# Successive replacements in a nanobody against a penicillin-binding C-terminal domain protein

The target is the penicillin-binding C-terminal domain-containing protein of Brachybacterium sp. UMB0905, and the binder is a nanobody of 116 residues. Binding changes and structures alike are predicted here, not measured.

Target sequence: MGLGGAPALPSGSLLLENVHRSGGVVNAQVRLARAGTVRAYLWDGTTVLGALDATEHRGGNHRITVELAGKAADGATVRLVASLETANGTAAAASPVD

Starting nanobody: QVQLVESGGGLVQPGGRLRLSCAASGFTSRPEPMQWYRQSPGTERELVAAIFVFFNFADYGDSVKGRFTISRDNAKTTVYLEMNSLKPEDTATYYCSAYYRSKRYWGRGTQVTVSS

The two are predicted to dock like this:
């Protein structure tokens, strides 16, 4: 174990839906069970290809957009990796980009 | 200014275990992501494992999945690689790496030798 401070939030506290690429951006719907700080990265398994800086969101449904700032390695699958951080814990989710 | 210092390498028999540590300093905020790479003579560096320090998301190379675990300490300044069921093929110099402000930084490496 040995991982940081606050415990994990229940599964489902952060859900990624409708993750898709449109031109030079990746769009997603983020469902939050509670308010907190959201971060997101585009990740090809080796390199961060784009990032959404920490942003505060209320609970509920939100749309996020992350710009692609680079090209994935040949044959690599790009995933959107997102986190919700609250005073009571953190949650993370990842989804391939179609 | 930015420094990554690996430790914990050594000589171990096949089937053995080792724990590598990487201490990170000189960053204005925590690096994201942090990674372990390895390189054997005559080969390219290969990604072993990565962790997104802020939310404990980890990813692994296929050859080590299930045998290696990457983790971090509570202060998020040290990253670990727990290596179990080591094989001769795992013999390599292991490098800690951090991706920060669109630039990748490297440690000096620590040698792991798995030999009967």

Residues are numbered sequentially along each chain, not by an antibody scheme. The target site is largely a strand surface. Tyr41 and Trp43 offer aromatic faces, Val81, Ala82, Ala92 and Ala94 offer small nonpolar ones, and Arg39, Arg79 and Glu85 supply charge. The loop from Gly45 to Val48 borders it.

In the starting nanobody, CDR2 supplies much of the modelled interface. Phe52 lies against target Tyr41 and Trp43, Phe54 against Arg39, Phe55 against Tyr41, Val81, Ser83 and Ala92, and Phe57 against Val81 and Ala94. Asp59 hydrogen-bonds to Trp43 and forms a salt bridge with Arg79. CDR1 contributes Glu32, Pro33 and Gln35, while Tyr99 of CDR3 meets Val48. Each mutant below is compared with the reference, the best design up to that point.

## 1. Phenylalanine 55 to alanine, with arginine 104 to tyrosine

The first mutant pairs a replacement in CDR2 with one in CDR3. Flag on the pair: possible affinity gain, predicted to be large. Phe55 gives up its contacts with target Tyr41, Val81, Ser83 and Ala92, and Ala55 makes no lasting ones. Arg104 only grazes target Thr46 and Thr47, whereas Tyr104 hydrogen-bonds to the backbone of Val48. Binder Phe52 also gains Val81, while Phe57 loses Ala94. The new hydrogen bond plausibly helps, but the two effects cannot be separated. Both replacements enter the reference.

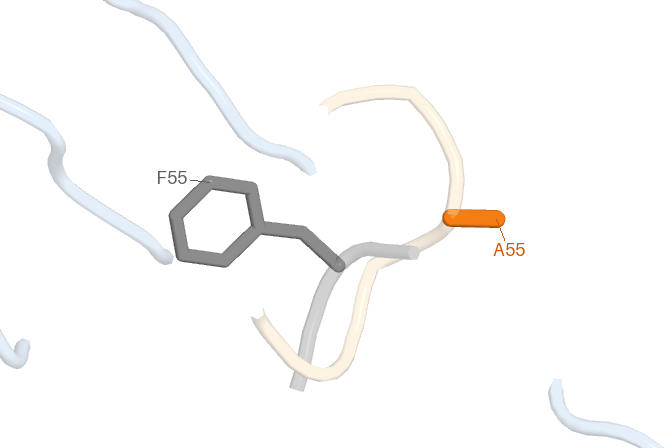
Phenylalanine 55 to alanine, with the old binder laid onto the new pose; the old side chain is gray and the new one orange, and no target residue, which would be blue, is close enough to be drawn. Here and below, any dashes link polar atoms that lie close in one sampled model; a bond that most other predictions lack is treated as absent in the text.

## 2. Alanine 50 to phenylalanine

Position 50 lies at the start of CDR2. Provided phenylalanine 50 is present, the binder's hold on the target is predicted to loosen. Ala50 already rests against target Trp43, and Phe50 does the same, so the larger ring reaches no new partner. Meanwhile binder Asp59 loses its hydrogen bond to Trp43. A likely reason is that the added bulk disturbs this neighbouring polar contact. The reference keeps Ala50.

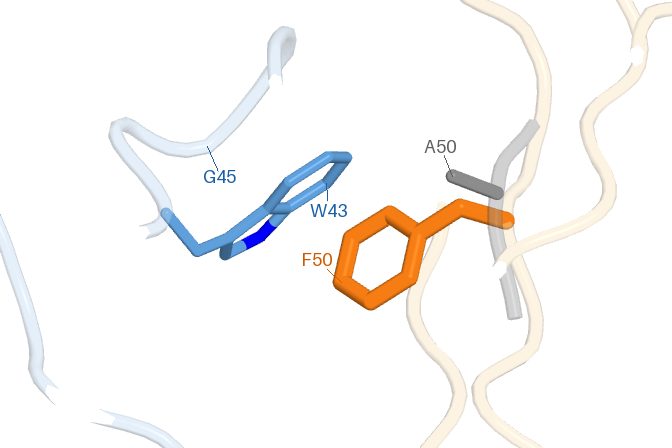
Alanine 50 to phenylalanine, with target residues Trp43 and Gly45.

## 3. Tyrosine 99 to aspartate

This CDR3 replacement exchanges an aromatic side chain for a short, charged one. Mutant: tyrosine 99 to aspartate; predicted classification: strongly affinity-reducing. In the reference, Tyr99 lies against target Val48. With Asp99 the model settles on no dependable arrangement, so the new contacts cannot be read. The inference is that a negative charge is a poor substitute for an aromatic ring beside a nonpolar valine. Tyr99 stays in the reference.

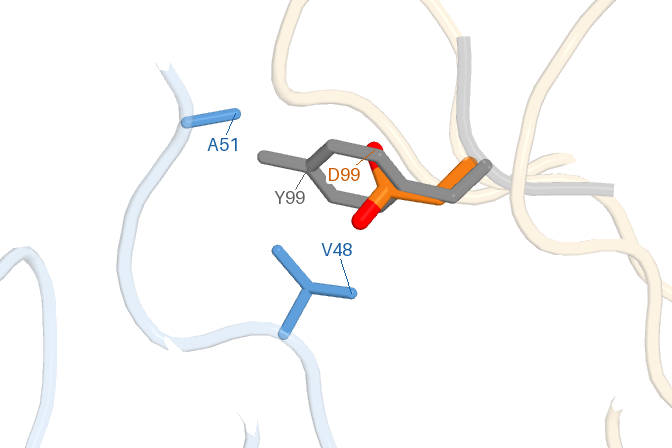
Tyrosine 99 to aspartate, with target residues Val48 and Ala51.

## 4. Phenylalanine 52 to valine

Here a CDR2 side chain stays nonpolar but loses its ring. Flag on valine 52: possible affinity loss, predicted to be large. Phe52 touches target Tyr41, Trp43 and Val81 in the reference, bridging the two aromatic residues and a neighbouring strand. The Val52 mutant gives no trustworthy pose from which to read replacement contacts. Valine is probably too small to cover the same surface, and it has no aromatic face to offer Tyr41 and Trp43. The reference retains Phe52.

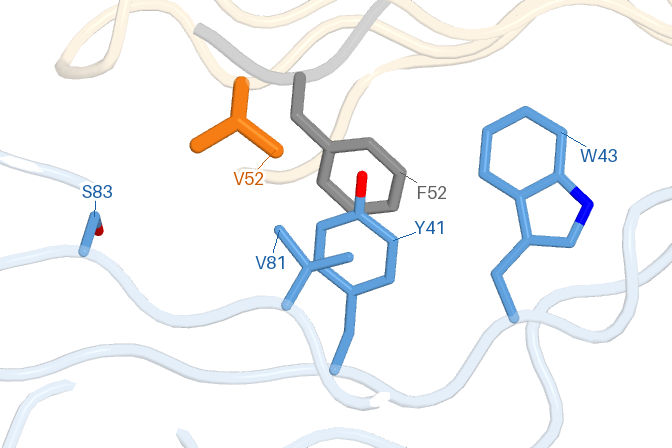
Phenylalanine 52 to valine, with target residues Tyr41, Trp43, Val81 and Ser83.

## 5. Tyrosine 99 to serine

Position 99 is tested again, now with a small, uncharged polar side chain. Provided serine 99 is present, the binder's hold on the target is expected to loosen. Tyr99 rests firmly on target Val48, but Ser99 scarcely reaches it, and binder Phe52 loses its contact with Val81. The simplest inference is that serine offers too little nonpolar surface for the valine. Tyr99 again remains.

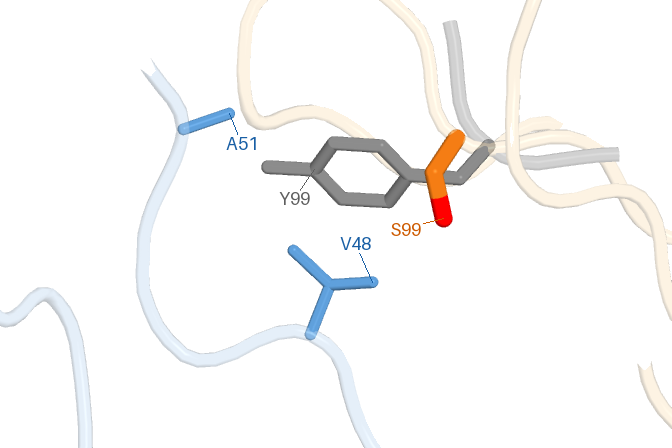
Tyrosine 99 to serine, with target residues Val48 and Ala51.

## 6. Tyrosine 104 to phenylalanine

This replacement removes only a hydroxyl group from the CDR3 tyrosine introduced earlier. Mutant: tyrosine 104 to phenylalanine; predicted classification: affinity-reducing. Tyr104 hydrogen-bonds to the backbone of target Val48, whereas Phe104 can only lie against that residue. Elsewhere, binder Glu32 gains a hydrogen bond to Tyr41, and Leu47 and Asp59 gain contact with Trp43, while Phe52 loses Val81. The lost hydrogen bond probably outweighs the gains. The reference keeps Tyr104.

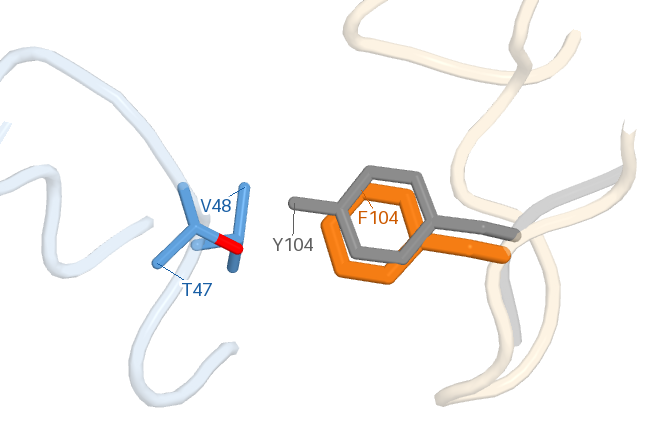
Tyrosine 104 to phenylalanine, with target residues Thr47 and Val48.

## 7. Aspartate 59 to leucine

At the end of CDR2, a charged side chain becomes a nonpolar one of similar size. Flag on leucine 59: possible affinity loss, again predicted to be large. Asp59 pairs with target Arg79 in a salt bridge and hydrogen-bonds to Trp43. The Leu59 mutant yields no reliable pose, but leucine can make neither interaction through its side chain. Leaving Arg79 without its charged partner is a reasonable explanation. Asp59 stays.

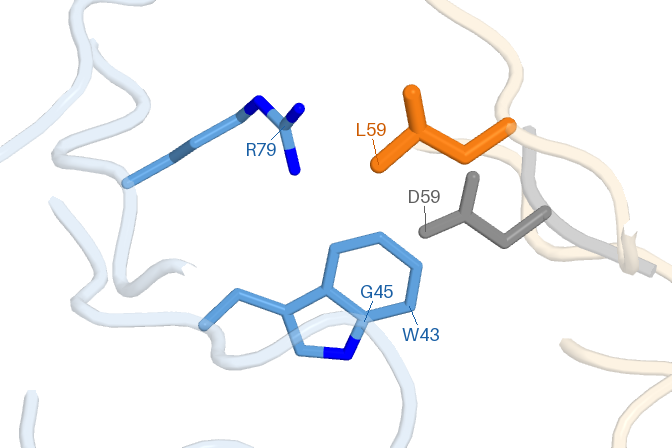
Aspartate 59 to leucine, with target residues Trp43, Gly45 and Arg79.

## 8. Phenylalanine 57 to tryptophan

This CDR2 replacement enlarges an aromatic side chain. Provided tryptophan 57 is present, the binder's hold on the target is predicted to tighten. Phe57 touches target Trp43 and Val81; Trp57 keeps both and adds Arg79. Binder Glu32 gains a hydrogen bond to Tyr41, and Leu47 comes to rest on Trp43. The broader aromatic surface is the likely source of the gain. Trp57 joins the reference.

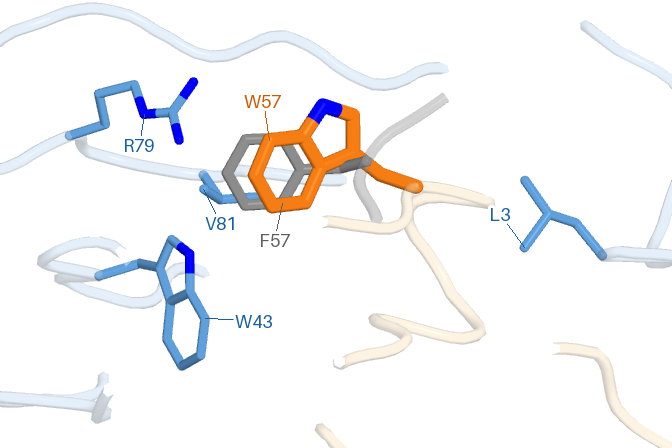
Phenylalanine 57 to tryptophan, with target residues Leu3, Trp43, Arg79 and Val81.

## 9. Phenylalanine 54 to glutamate

In the middle of CDR2, an aromatic side chain gives way to an acidic one. Mutant: phenylalanine 54 to glutamate; predicted classification: strongly affinity-reducing. Phe54 lies against target Arg39 and Glu85. Glu54 instead brings its negative charge close to that of Glu85, and although it touches Thr90 and its backbone hydrogen-bonds there, it forms no salt bridge with Arg39. Repulsion between like charges probably contributes to the loss. Phe54 is retained.

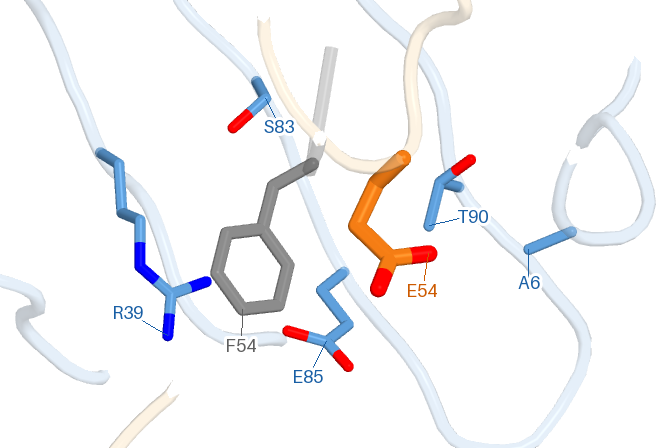
Phenylalanine 54 to glutamate, with target residues Ala6, Arg39, Ser83, Glu85 and Thr90.

## 10. Phenylalanine 54 to glutamate, with asparagine 56 to glycine

The same acidic replacement returns, now with a second CDR2 side chain removed. Flag on the pair: possible affinity loss, predicted to be large. Glu54 once more sits near target Glu85 with like charge. Asn56 touches Leu3 in the reference, while Gly56 makes no steady contact, and binder Glu32 loses its hydrogen bond to Tyr41. Glutamate 54 alone already carries a large predicted penalty, so the part played by glycine 56 remains unclear. Neither replacement is kept.

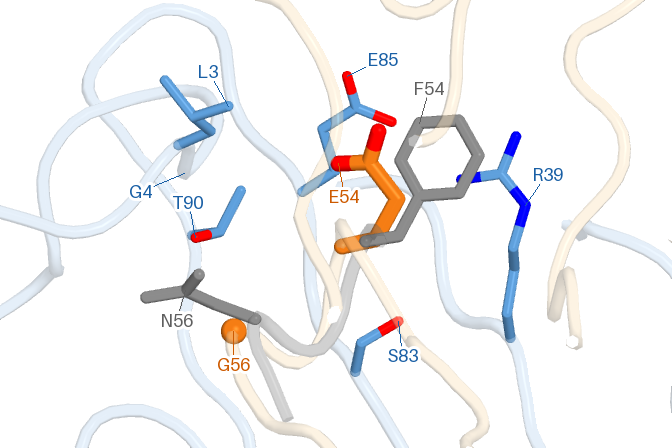
Phenylalanine 54 to glutamate with asparagine 56 to glycine, with target residues Leu3, Gly4, Arg39, Ser83, Glu85 and Thr90.

## 11. Tyrosine 99 to phenylalanine

A third replacement at position 99 keeps the ring and drops the hydroxyl. Provided phenylalanine 99 is present, the binder's hold on the target is predicted to loosen. Both side chains lie against target Val48, and no hydrogen bond from Tyr99 is seen in the reference. The contacts therefore do not explain the loss, though they leave open some role for the hydroxyl. Tyr99 stays.

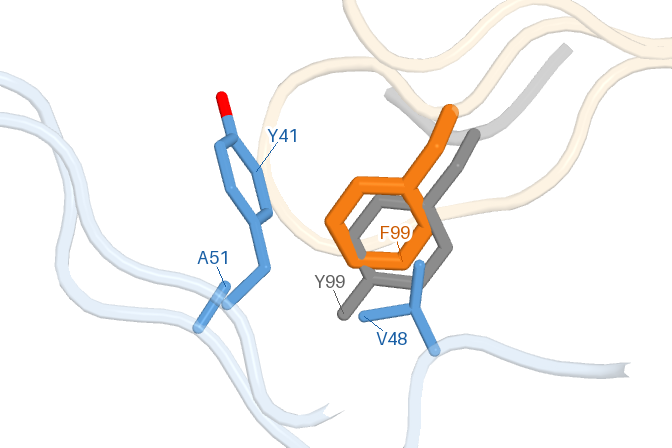
Tyrosine 99 to phenylalanine, with target residues Tyr41, Val48 and Ala51.

## 12. Serine 102 to arginine

This CDR3 replacement puts a long, positively charged side chain in place of a small polar one. Mutant: serine 102 to arginine; predicted classification: affinity-enhancing. Ser102 has no steady contact with the target. Arg102 forms a salt bridge with target Asp53 and hydrogen-bonds to the backbone of Ala51. Its length and opposite charge suit an acidic residue that serine leaves unpaired. Arg102 joins the reference.

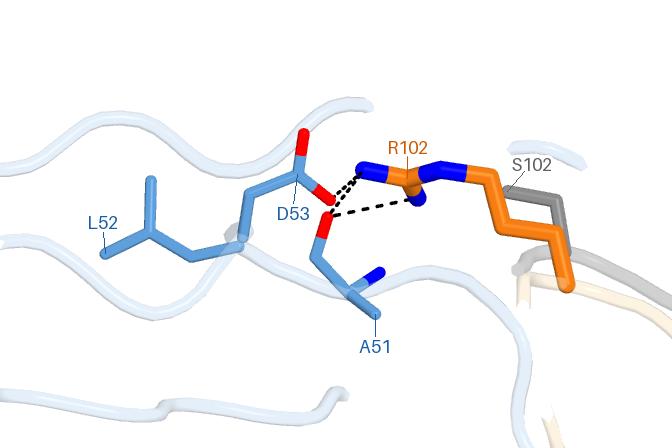
Serine 102 to arginine, with target residues Ala51, Leu52 and Asp53.

## 13. Proline 33 to valine

In CDR1, one small nonpolar residue replaces another. Flag on valine 33: possible affinity gain, by prediction. The direct contact weakens, since Pro33 rests on target Val48 and Val33 merely grazes it. Elsewhere, binder Phe52 gains Val48, and the backbone of Arg72 hydrogen-bonds with that of Leu3, while Phe54 loses Glu85. Any benefit may thus be indirect, and the contacts do not settle the matter. Val33 joins the reference.

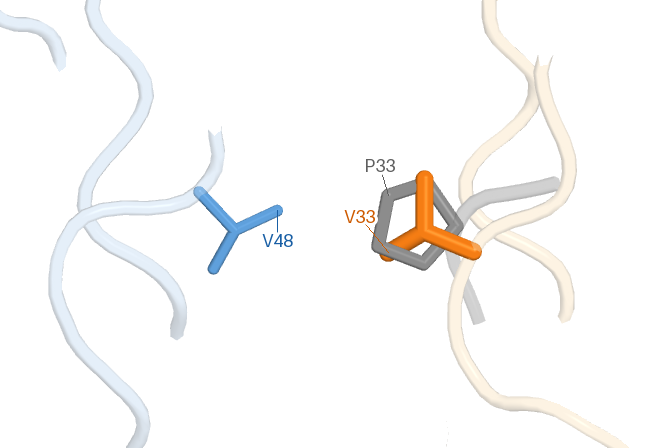
Proline 33 to valine, with target residue Val48.

## 14. Alanine 55 to isoleucine

Position 55 now receives a larger nonpolar side chain. Provided isoleucine 55 is present, the binder's hold on the target is predicted to loosen greatly. Ala55 lightly touches target Ala82, Ser83 and Ala92, and Ile55 presses more fully on the last two. Yet Glu32 loses its hydrogen bond to Tyr41, Phe52 loses Val81, and the backbone pairing of Arg72 with Leu3 disappears. The extra bulk probably costs more around it than it gains. Ala55 stays.

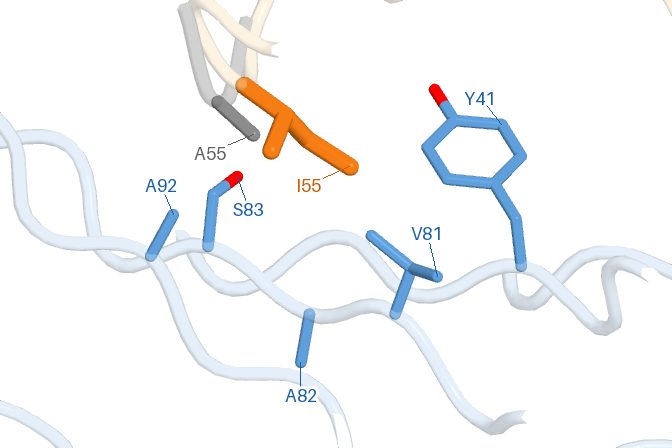
Alanine 55 to isoleucine, with target residues Tyr41, Val81, Ala82, Ser83 and Ala92.

## 15. Phenylalanine 54 to leucine, with alanine 55 to tyrosine

Two adjacent CDR2 residues change together, one losing its ring and the other gaining one. Mutant: leucine 54 with tyrosine 55; predicted classification: strongly affinity-reducing. Phe54 lies on target Arg39, but Leu54 shifts to Ser83. Tyr55 reaches Leu3 in place of Ala55's light contacts, and binder Val33 gains Tyr41. Phe52 loses Val48, and Arg72 loses its backbone bond to Leu3. Bulk at position 55 may again be at fault, but the pair cannot be untangled. Neither is kept.

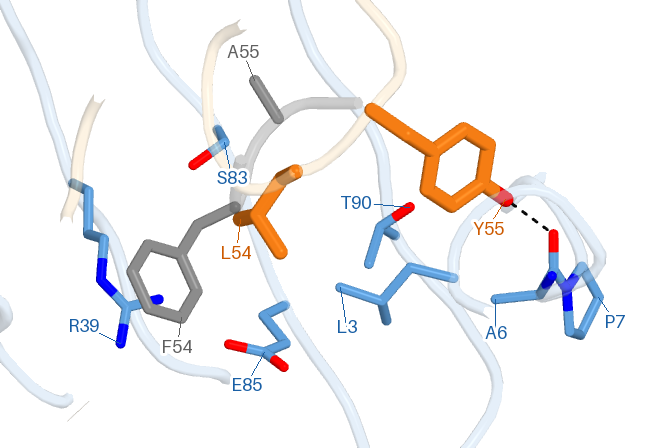
Phenylalanine 54 to leucine with alanine 55 to tyrosine, with target residues Leu3, Ala6, Pro7, Arg39, Ser83, Glu85 and Thr90.

## 16. Arginine 30 to lysine, with asparagine 56 to glycine

This mutant joins a charge-preserving replacement in CDR1 to the loss of a side chain in CDR2. Flag on the pair: possible no-op for affinity, by prediction. Arg30 forms a salt bridge with target Glu85, and Asn56 hydrogen-bonds to the backbone of Gly5; Lys30 and Gly56 make no steady contacts. The backbone bond between Arg72 and Leu3 also goes. The contacts alone would suggest a loss, so they do not explain the near-unchanged prediction. The reference stands.

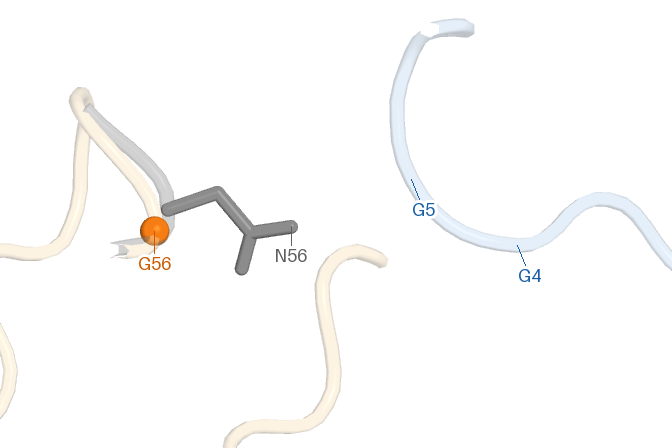
Asparagine 56 to glycine, with target residues Gly4 and Gly5.

## The final design

The best design is the reference from the thirteenth mutant. It carries valine 33, alanine 55, tryptophan 57, arginine 102 and tyrosine 104, and its predicted gain over the starting nanobody is large.

Final nanobody: QVQLVESGGGLVQPGGRLRLSCAASGFTSRPEVMQWYRQSPGTERELVAAIFVFANWADYGDSVKGRFTISRDNAKTTVYLEMNSLKPEDTATYYCSAYYRRKYYWGRGTQVTVSS

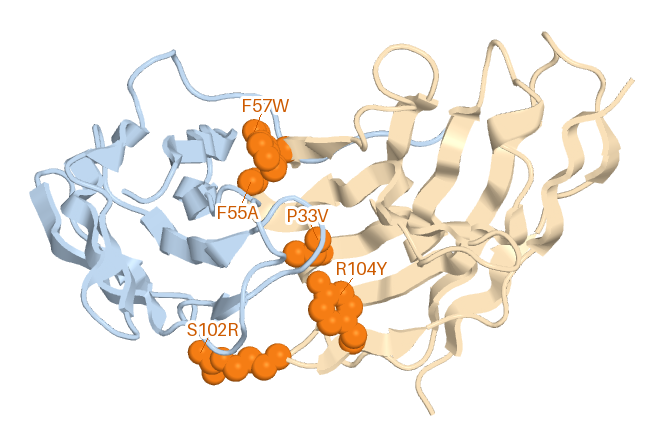
The whole final complex, with the target pale blue, the binder pale orange, and the side chains that differ from the start shown as orange spheres.

## What this target wants from a binder

The predictions favor an aromatic CDR2 surface over target Tyr41, Trp43 and Val81. Phenylalanine suits position 52, where valine fares far worse, and tryptophan is preferred to phenylalanine at 57. An aromatic residue also serves at 54, near Arg39; glutamate there is strongly disfavored beside Glu85, while leucine is tested only alongside another change. Small residues suit positions 50 and 55. Phenylalanine at 50 and isoleucine at 55 are both unfavorable, although the original change from phenylalanine 55 to alanine is never isolated.

Charge is favored where it meets its opposite: aspartate 59 with Arg79, and arginine 102 with Asp53. Along the loop near Val48, tyrosine is preferred at 99 over aspartate, serine and phenylalanine, and at 104 over phenylalanine, where its hydrogen bond probably matters. Valine 33 is favored over proline for reasons that remain unclear. Positions 30 and 56 appear tolerant when changed together, despite their visible contacts. For this site, the predictions advise against unpaired or like charge, lost aromatic surface, and bulk that disturbs neighbouring contacts.